The target is 8-oxo-dGTP diphosphatase from Gammaproteobacteria.

Target sequence: MRIPVAVGVVFNEHGQVLVAKRLAHQHQGDCWEFPGGKIEPHENEGQALRRELFEEVGIVVTHHEAWMKVDHDYDDKSVCLIVHKITGFSGEPVGCEGQEVKWVLPSALLSLPFPMANHRIVNALQSSLTSD

Starting minibinder: SIKREFERYQKILREANEMESEEGAVKGLKKFLEWAIGDSVALMNDPKLLSELIEDLLLVMRVAARYPNNKEARRLHRLAKMFRKILMKKKAQQ

The two are predicted to dock like this:
């Protein structure tokens, strides 16, 4: 069974997306990632998204749209990243766990190290730029 | 309904306020806060519930402050403070 993980691609008014740098001592430390986390058994996707994004980067999500899913297999578990585009939020992003956060244009994401599971998200963001 | 759920979680918060057990109190605070954040859109769209939540977050902070050596309590205090600040801005815009 795949573990459901809510992932938020947060856009600001300049078309940049929010990324957070994993702490150096964590699994895949020093990689960048999109904020998110495990959907708990009694949560829907929106509830998990709001909880995880507030806990990690201090924003209250007010508008989100389901966008894509990414299945990924680790040696000891399988996950499904349930990815939402977030275009409405309150608060100013901050790394609530001490991590670095920044706004990055989608095209600049290609120069940042991401975990393999996030590569499909990064690549999909490139295609959206040319189609929209 | 969101109102009935809020009343249920407010009871959890009141019970956490009256507990002498550190573990029990912190567990109750976490449960209230995580639920309130997860259903924040519905709560923010009801002015009466928003006003009640803003006051309840002060109670979360006060109960959490009883346990300054508890890492989770300090985290919950910080999150409640941040959440309340955002909600107060929302209320001022109404």
């Amino acid at each position: 069974m795949r573990i459901p993980v809510a992932v938020g691609v947060v856009f600001n008014e300049h078309g940049q997306v929010l990324v957070a740098k994993r702490l150096a001592h964590q699994h895949q430390g020093d990689c960048w990632e999109f904020p998110g986390g495990k959907i708990e058994p009694h949560e829907n996707e929106g509830q998990a998204l709001r909880r995880e994004l507030f806990e990690e980067v201090g924003i209250v999500v007010t508008h989100h749209e389901a966008w894509m899913k990414v299945d990924h297999d680790y040696d000891d578990k399988s996950v499904c990243l349930i990815v939402h585009k977030i275009t409405g939020f309150s608060g100013e992003p901050v790394g609530c766990e001490g991590q670095e956060v920044k706004w990055v244009l989608p095209s600049a994401l290609l120069s940042l190290p991401f975990p393999m599971a996030n590569h499909r998200i990064v690549n999909a963001l490139q295609s959206s730029l040319t189609s929209d | 309904s969101i109102k009935r759920e809020f009343e249920r979680y407010q009871k959890i918060l009141r019970e956490a306020n009256e507990m002498e057990s550190e573990e029990g109190a912190v567990k109750g605070l976490k449960k209230f806060l995580e639920w309130a954040i997860g259903d924040s859109v519905a709560l923010m769209n009801d002015p009466k519930l928003l006003s009640e939540l803003i006051e309840d977050l002060l109670l979360v902070m006060r109960v959490a402050a009883r346990y300054p050596n508890n890492k989770e309590a300090r985290r919950l205090h910080r999150l409640a403070k941040m959440f309340r600040k955002i909600l107060m801005k929302k209320k001022a815009q109404q």

Every structure here is a computed model, and whether an edit moves binding up or down is a prediction that no experiment has checked.

## Mutant 1: position 82

We begin with p.Met82Arg, which is predicted to be neutral. In the binder's fourth helix, Met82 rests against the target's Phe54 and Cys96. Arginine keeps Phe54 and trades Cys96 for Gly58, so its long, flexible stem can presumably stand in for methionine. The starting design remains our baseline.

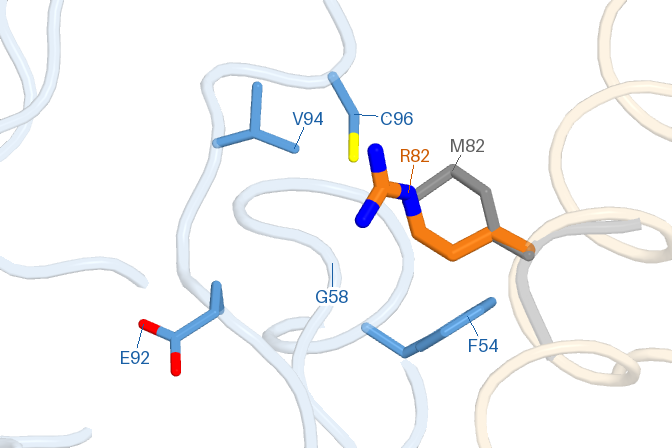
Here is p.Met82Arg, with the old side chain in gray, the new one in orange, and target residues including Phe54, Gly58 and Cys96 in blue. In every panel, a dashed line is a polar contact in that particular model; the text follows the consensus of the predictions, so the two can differ.

## Mutant 2: position 41

With p.Val41His, computed binding goes down sharply. Val41, in the binder's second helix, lies against the target's Arg50. With histidine there, the binder cannot be placed reliably, so we have no new contacts to read. Perhaps a larger, polar ring does not fit where the compact valine does. We keep valine.

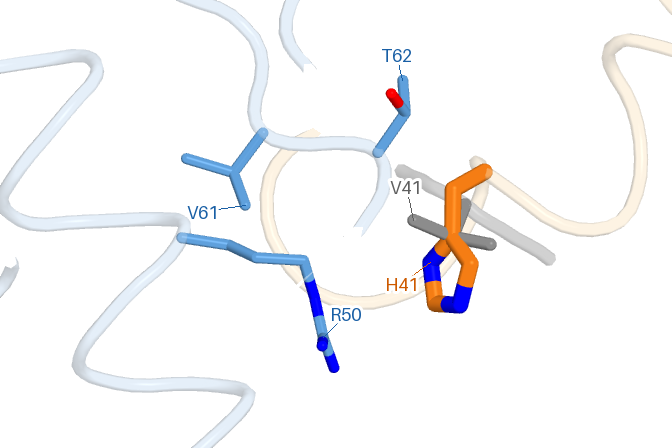
The edit p.Val41His is shown with the target's Arg50, Val61 and Thr62.

## Mutant 3: position 83

Next comes p.Phe83Asn, and the modelled interface deteriorates. Phe83, in the fourth helix, meets a hydrophobic patch formed by the target's Phe54 and Val60. The small, polar asparagine makes no lasting contact, and the binder adopts a different pose. That suggests the ring helps set how the binder sits, and the baseline retains it.

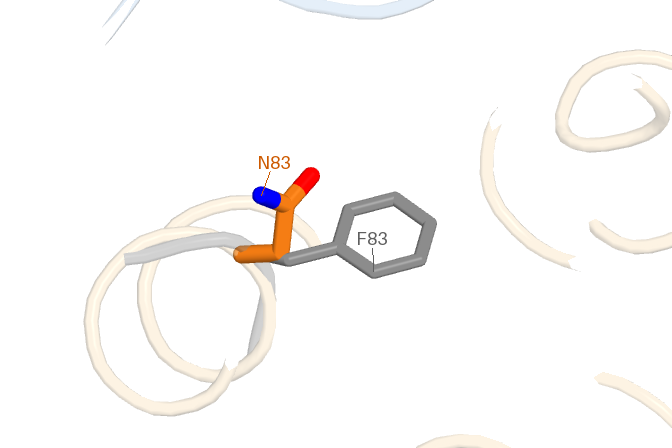
For p.Phe83Asn, the old binder is laid onto the new pose, with no target residue near enough to draw.

## Mutant 4: position 83

At the same position, p.Phe83Tyr is predicted to weaken binding greatly. Tyrosine touches the target's Phe54 and Val60 just as phenylalanine does, so the contacts do not explain the loss. One possibility is that the added hydroxyl is costly to fit into nonpolar surroundings. Phe83 stays.

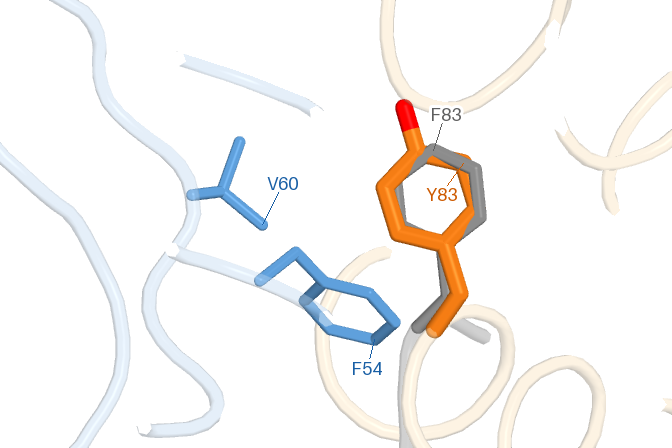
This view shows p.Phe83Tyr beside the target's Phe54 and Val60.

## Mutant 5: position 40

The edit p.Ser40Lys is expected to hurt badly. Ser40, in the binder's second helix, only grazes the target's Arg50 and Val60, yet with lysine we get no trustworthy model of the complex. A long, charged side chain may be more than this spot can hold. The baseline is unchanged.

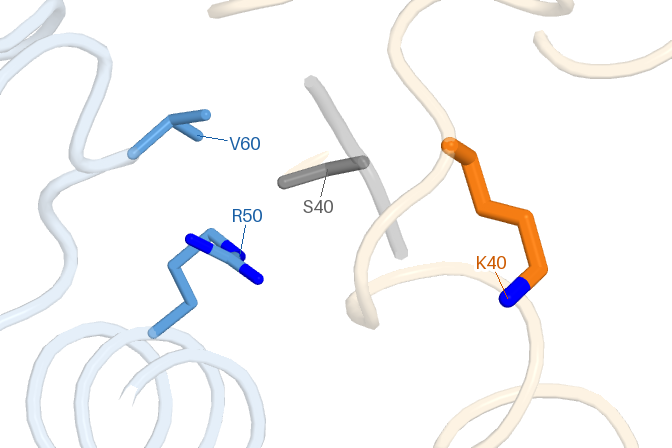
The target's Arg50 and Val60 are drawn around p.Ser40Lys.

## Mutant 6: position 86

For p.Ile86His, the prediction is weaker binding. Ile86, in the fourth helix, fits against the target's Val60, Ser90 and Gly91. Histidine gives up Gly91, reaches Phe54 and forms a hydrogen bond to Ser90. Elsewhere, the binder's Val41 picks up the target's Thr62, while its Phe83 loses Val60. The new hydrogen bond apparently cannot pay for the disturbed hydrophobic fit, and we keep isoleucine.

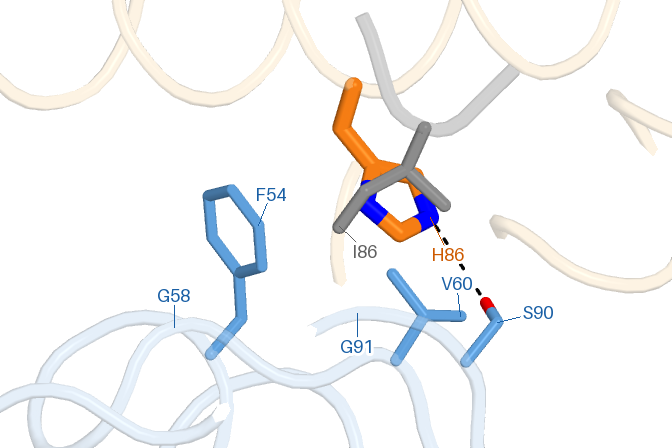
Here p.Ile86His appears with target residues including Phe54, Val60, Ser90 and Gly91.

## Mutant 7: position 40

Now take p.Ser40Glu, which is predicted to be strongly deleterious. Serine's light touch on the target's Arg50 and Val60 again gives way to an uncertain pose. You might expect an acid to suit a nearby arginine, but both charges fare poorly here. The likelier problem is bulk, or burying a charge of either sign. Ser40 remains.

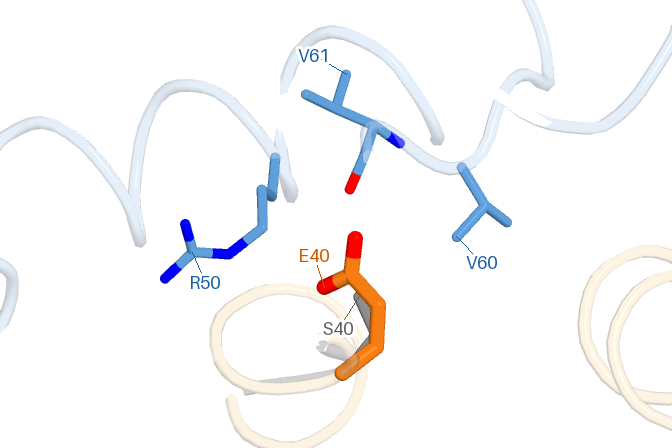
The edit p.Ser40Glu is shown near the target's Arg50, Val60 and Val61.

## Mutant 8: position 83

With p.Phe83Leu, the modelled interface deteriorates severely. Leucine holds on to the target's Phe54 but loses Val60, and the binder's Ile86 now touches Phe54 as well. Being hydrophobic is evidently not enough. Taken with asparagine and tyrosine, this suggests a site that needs both the shape and the nonpolar edge of phenylalanine, which we retain.

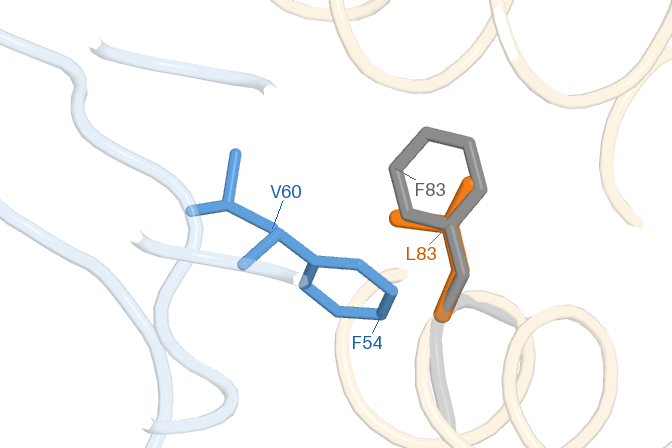
This close-up shows p.Phe83Leu with the target's Phe54 and Val60.

## Mutant 9: position 86

Our next edit, p.Ile86Val, is expected to hurt. Valine, shorter by a carbon, still meets the target's Val60 and Ser90 but no longer reaches Gly91. Histidine also loses that contact, so isoleucine's particular length and shape seem to matter. The baseline stands.

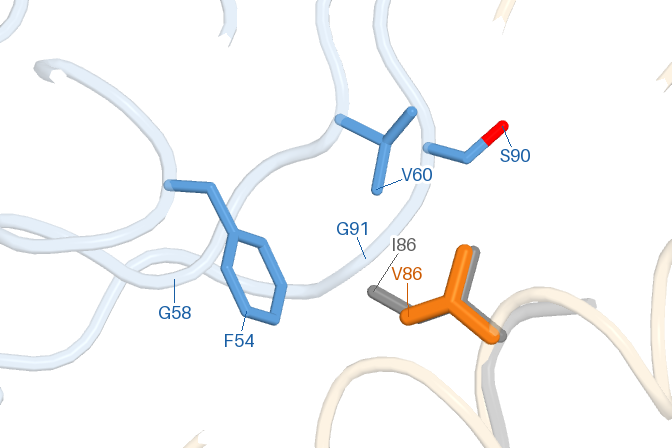
The target's Val60, Ser90 and Gly91 are among the residues drawn with p.Ile86Val.

## Mutant 10: position 82

Computed binding goes down with p.Met82Ile. Isoleucine keeps the target's Phe54 but loses Cys96 and, unlike arginine, finds no replacement. We can infer that reach and flexibility count for more here than hydrophobicity alone, since isoleucine is shorter and branches close to the backbone. Met82 stays.

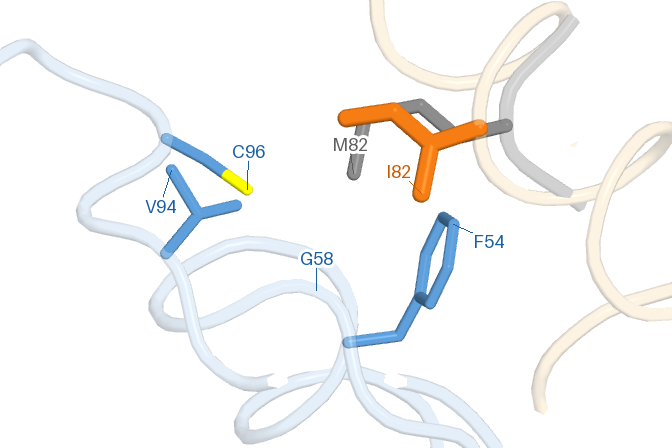
Here is p.Met82Ile among the target's Phe54, Gly58, Val94 and Cys96.

## Mutant 11: position 31

The edit p.Lys31Ala leaves computed binding about where it is. This position belongs to the binder's second helix, but neither lysine nor alanine engages the target consistently, so there is probably little to gain or lose. We do not carry the edit forward.

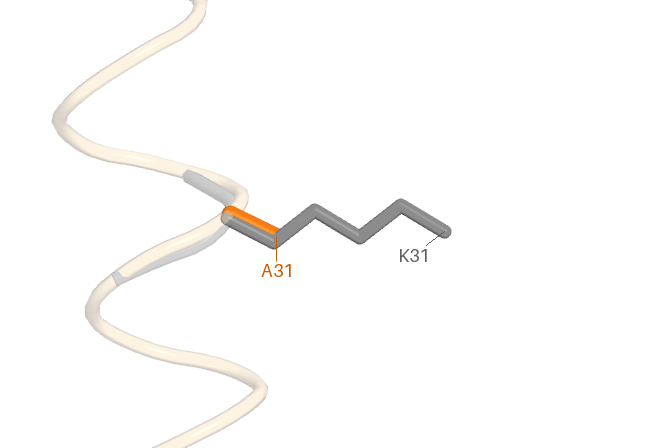
The edit p.Lys31Ala is shown alone, as no target residue lies close enough to draw.

## Mutant 12: position 34

Turning to p.Glu34Gly, we find that the modelled interface improves. Glu34, in the binder's second helix, leans on the target's Arg51, but it also sits close to the target's Glu55, another negative charge. Glycine only brushes Arg51 and removes that pairing of like charges. Relief from repulsion plausibly outweighs the lost packing, even though glycine is usually a poor helix former. This mutant becomes the baseline.

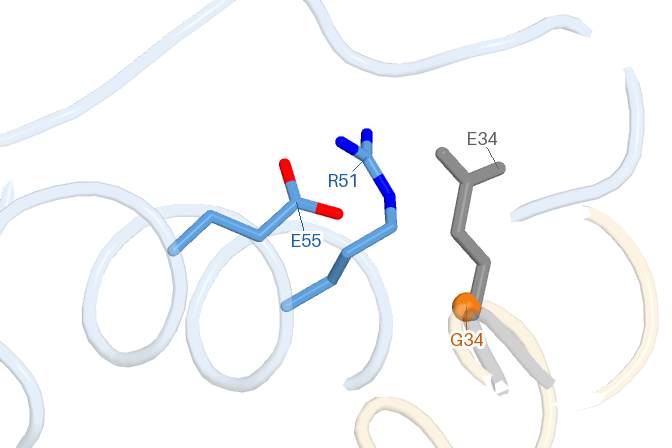
This view shows p.Glu34Gly with the target's Arg51 and Glu55.

## Mutant 13: position 35

One residue along, p.Trp35Arg is predicted to be beneficial. Tryptophan has no consistent partner on the target, whereas arginine lies against His42, in a target loop, and forms a hydrogen bond to it. The gain could come from that contact, from removing a bulky aromatic group, or from both; this mutant alone cannot tell us. The baseline now carries Gly34 and Arg35.

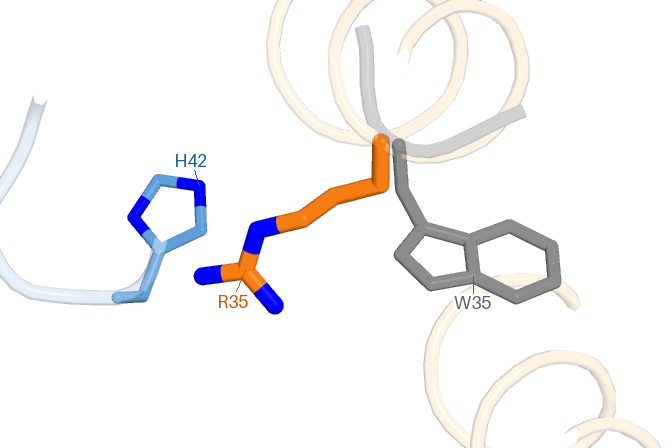
The edit p.Trp35Arg is drawn beside the target's His42.

## Mutant 14: position 35

From that baseline, p.Arg35Phe is predicted to weaken binding. The hydrogen bond and packing with the target's His42 disappear, and phenylalanine finds nothing in their place. Like tryptophan, it leaves a large aromatic group without a target partner, which may be a liability in itself. We keep arginine.

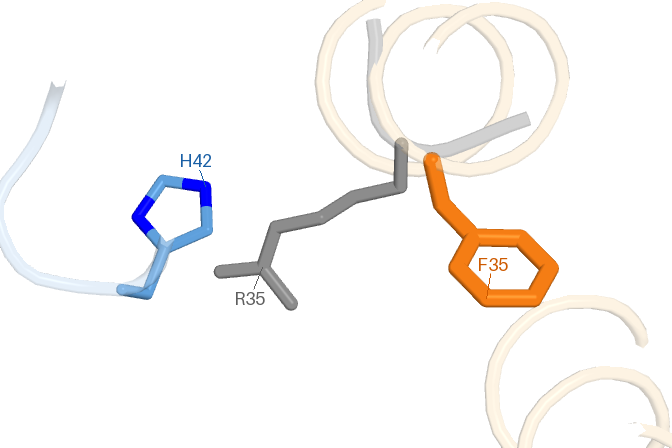
Here p.Arg35Phe is shown with the target's His42.

## Mutant 15: position 39

The charge reversal p.Asp39Lys is predicted to be deleterious. Asp39, in the second helix, makes a hydrogen bond to the target's Gln47, which lysine merely rests against. The binder's Arg35 also loses its hydrogen bond to the target's His42. A short hydrogen-bond acceptor seems to suit this spot, and a positive charge a helical turn from Arg35 may unsettle that neighbor. Asp39 is retained.

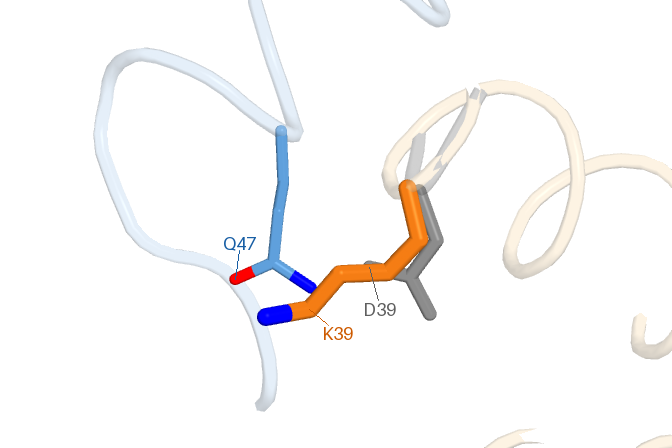
This close-up shows p.Asp39Lys next to the target's Gln47.

## Mutant 16: position 75

With p.Arg75Lys, we see no real change in computed binding. Arg75, in the binder's fourth helix, forms a salt bridge with the target's Glu55, and lysine forms one with the target's Glu97 instead. A positive charge here can apparently use either acidic partner. The baseline keeps arginine.

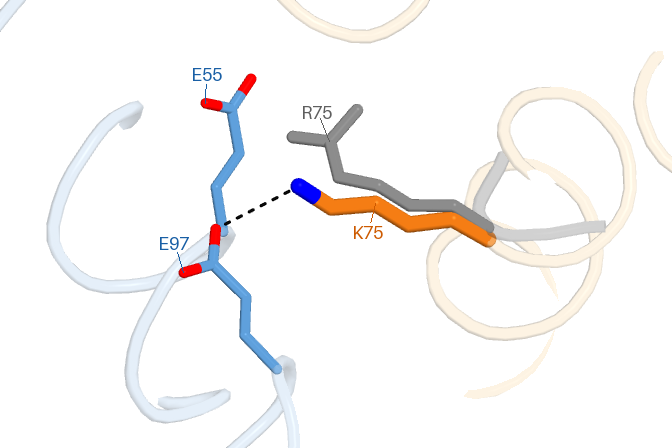
The target's Glu55 and Glu97 are drawn with p.Arg75Lys.

## Mutant 17: position 35

The edit p.Arg35Ser is predicted to be neutral. Serine loses the hydrogen bond and packing with the target's His42, just as phenylalanine does, yet at no evident cost. So that contact appears dispensable. What fits all the variants here is a preference for a polar residue over a large aromatic one, and the earlier gain may owe more to losing tryptophan than to adding arginine. Arg35 stays in the baseline.

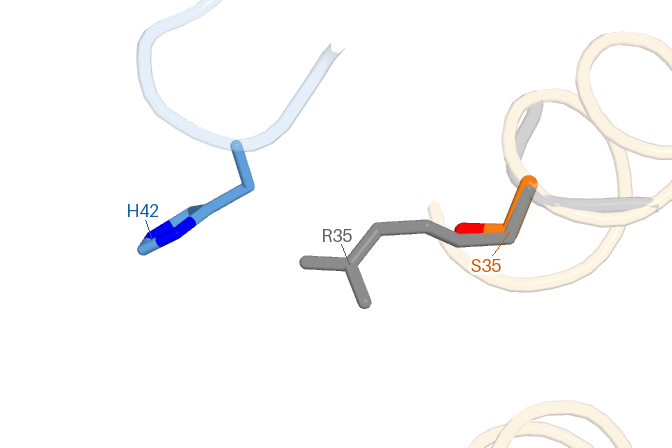
Here is p.Arg35Ser with the target's His42.

## Mutant 18: position 90

As for p.Lys90Ile, it is expected neither to help nor to hurt. The binder's Lys90, near the end of the fourth helix, forms a hydrogen bond to the target's Ser90, while isoleucine makes only glancing contact with it. That bond seems to contribute little, perhaps because water competes for it. We leave lysine in place.

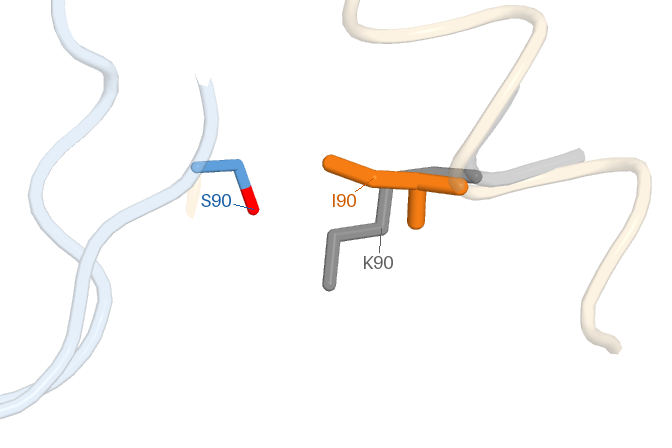
The binder edit p.Lys90Ile is shown beside the target's Ser90.

## What this target wants

The best design overall is p.Glu34Gly/p.Trp35Arg. It has a confidently modelled interface and is predicted to bind far better than the starting design.

Final sequence: SIKREFERYQKILREANEMESEEGAVKGLKKFLGRAIGDSVALMNDPKLLSELIEDLLLVMRVAARYPNNKEARRLHRLAKMFRKILMKKKAQQ

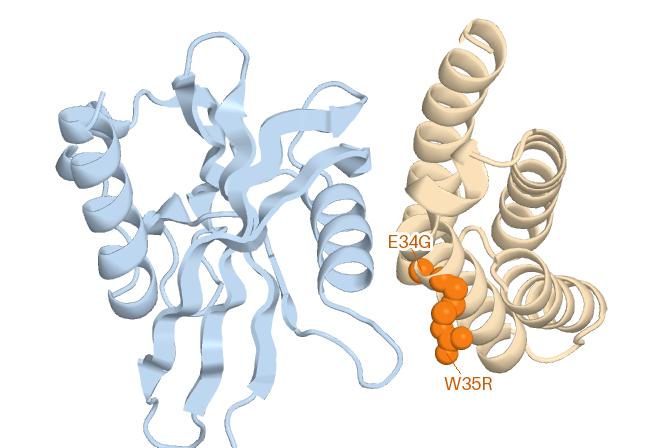
The whole final complex shows the target in pale blue and the binder in pale orange, with orange spheres marking the side chains that differ from the start.

The predictions favor a closely fitted hydrophobic surface over the target's Phe54 and Val60. On the binder's fourth helix, that means phenylalanine at 83, isoleucine at 86 reaching toward the target's Gly91, and a long, flexible side chain such as methionine or arginine at 82. The binder's Ile37 and Leu79 also meet Phe54, and its Met44 meets Val60, although no mutant tests them.

On the second helix, the models favor compact residues facing the target's Arg50: serine at 40 and valine at 41, beside the untested Gly38 and its backbone hydrogen bond. They prefer aspartate at 39 for the target's Gln47, glycine over glutamate at 34, and a polar residue at 35. Back on the fourth helix, either arginine or lysine at 75 finds an acidic partner, while positions 31 and 90 tolerate the edits tried.

The predictions argue against a negative charge near the target's Glu55, large aromatics at binder position 35, lysine at 39, bulkier or charged residues at 40, and histidine at 41. They also disfavor isoleucine at 82 and every replacement tried at 83 and 86, where even a conservative edit lowers computed binding.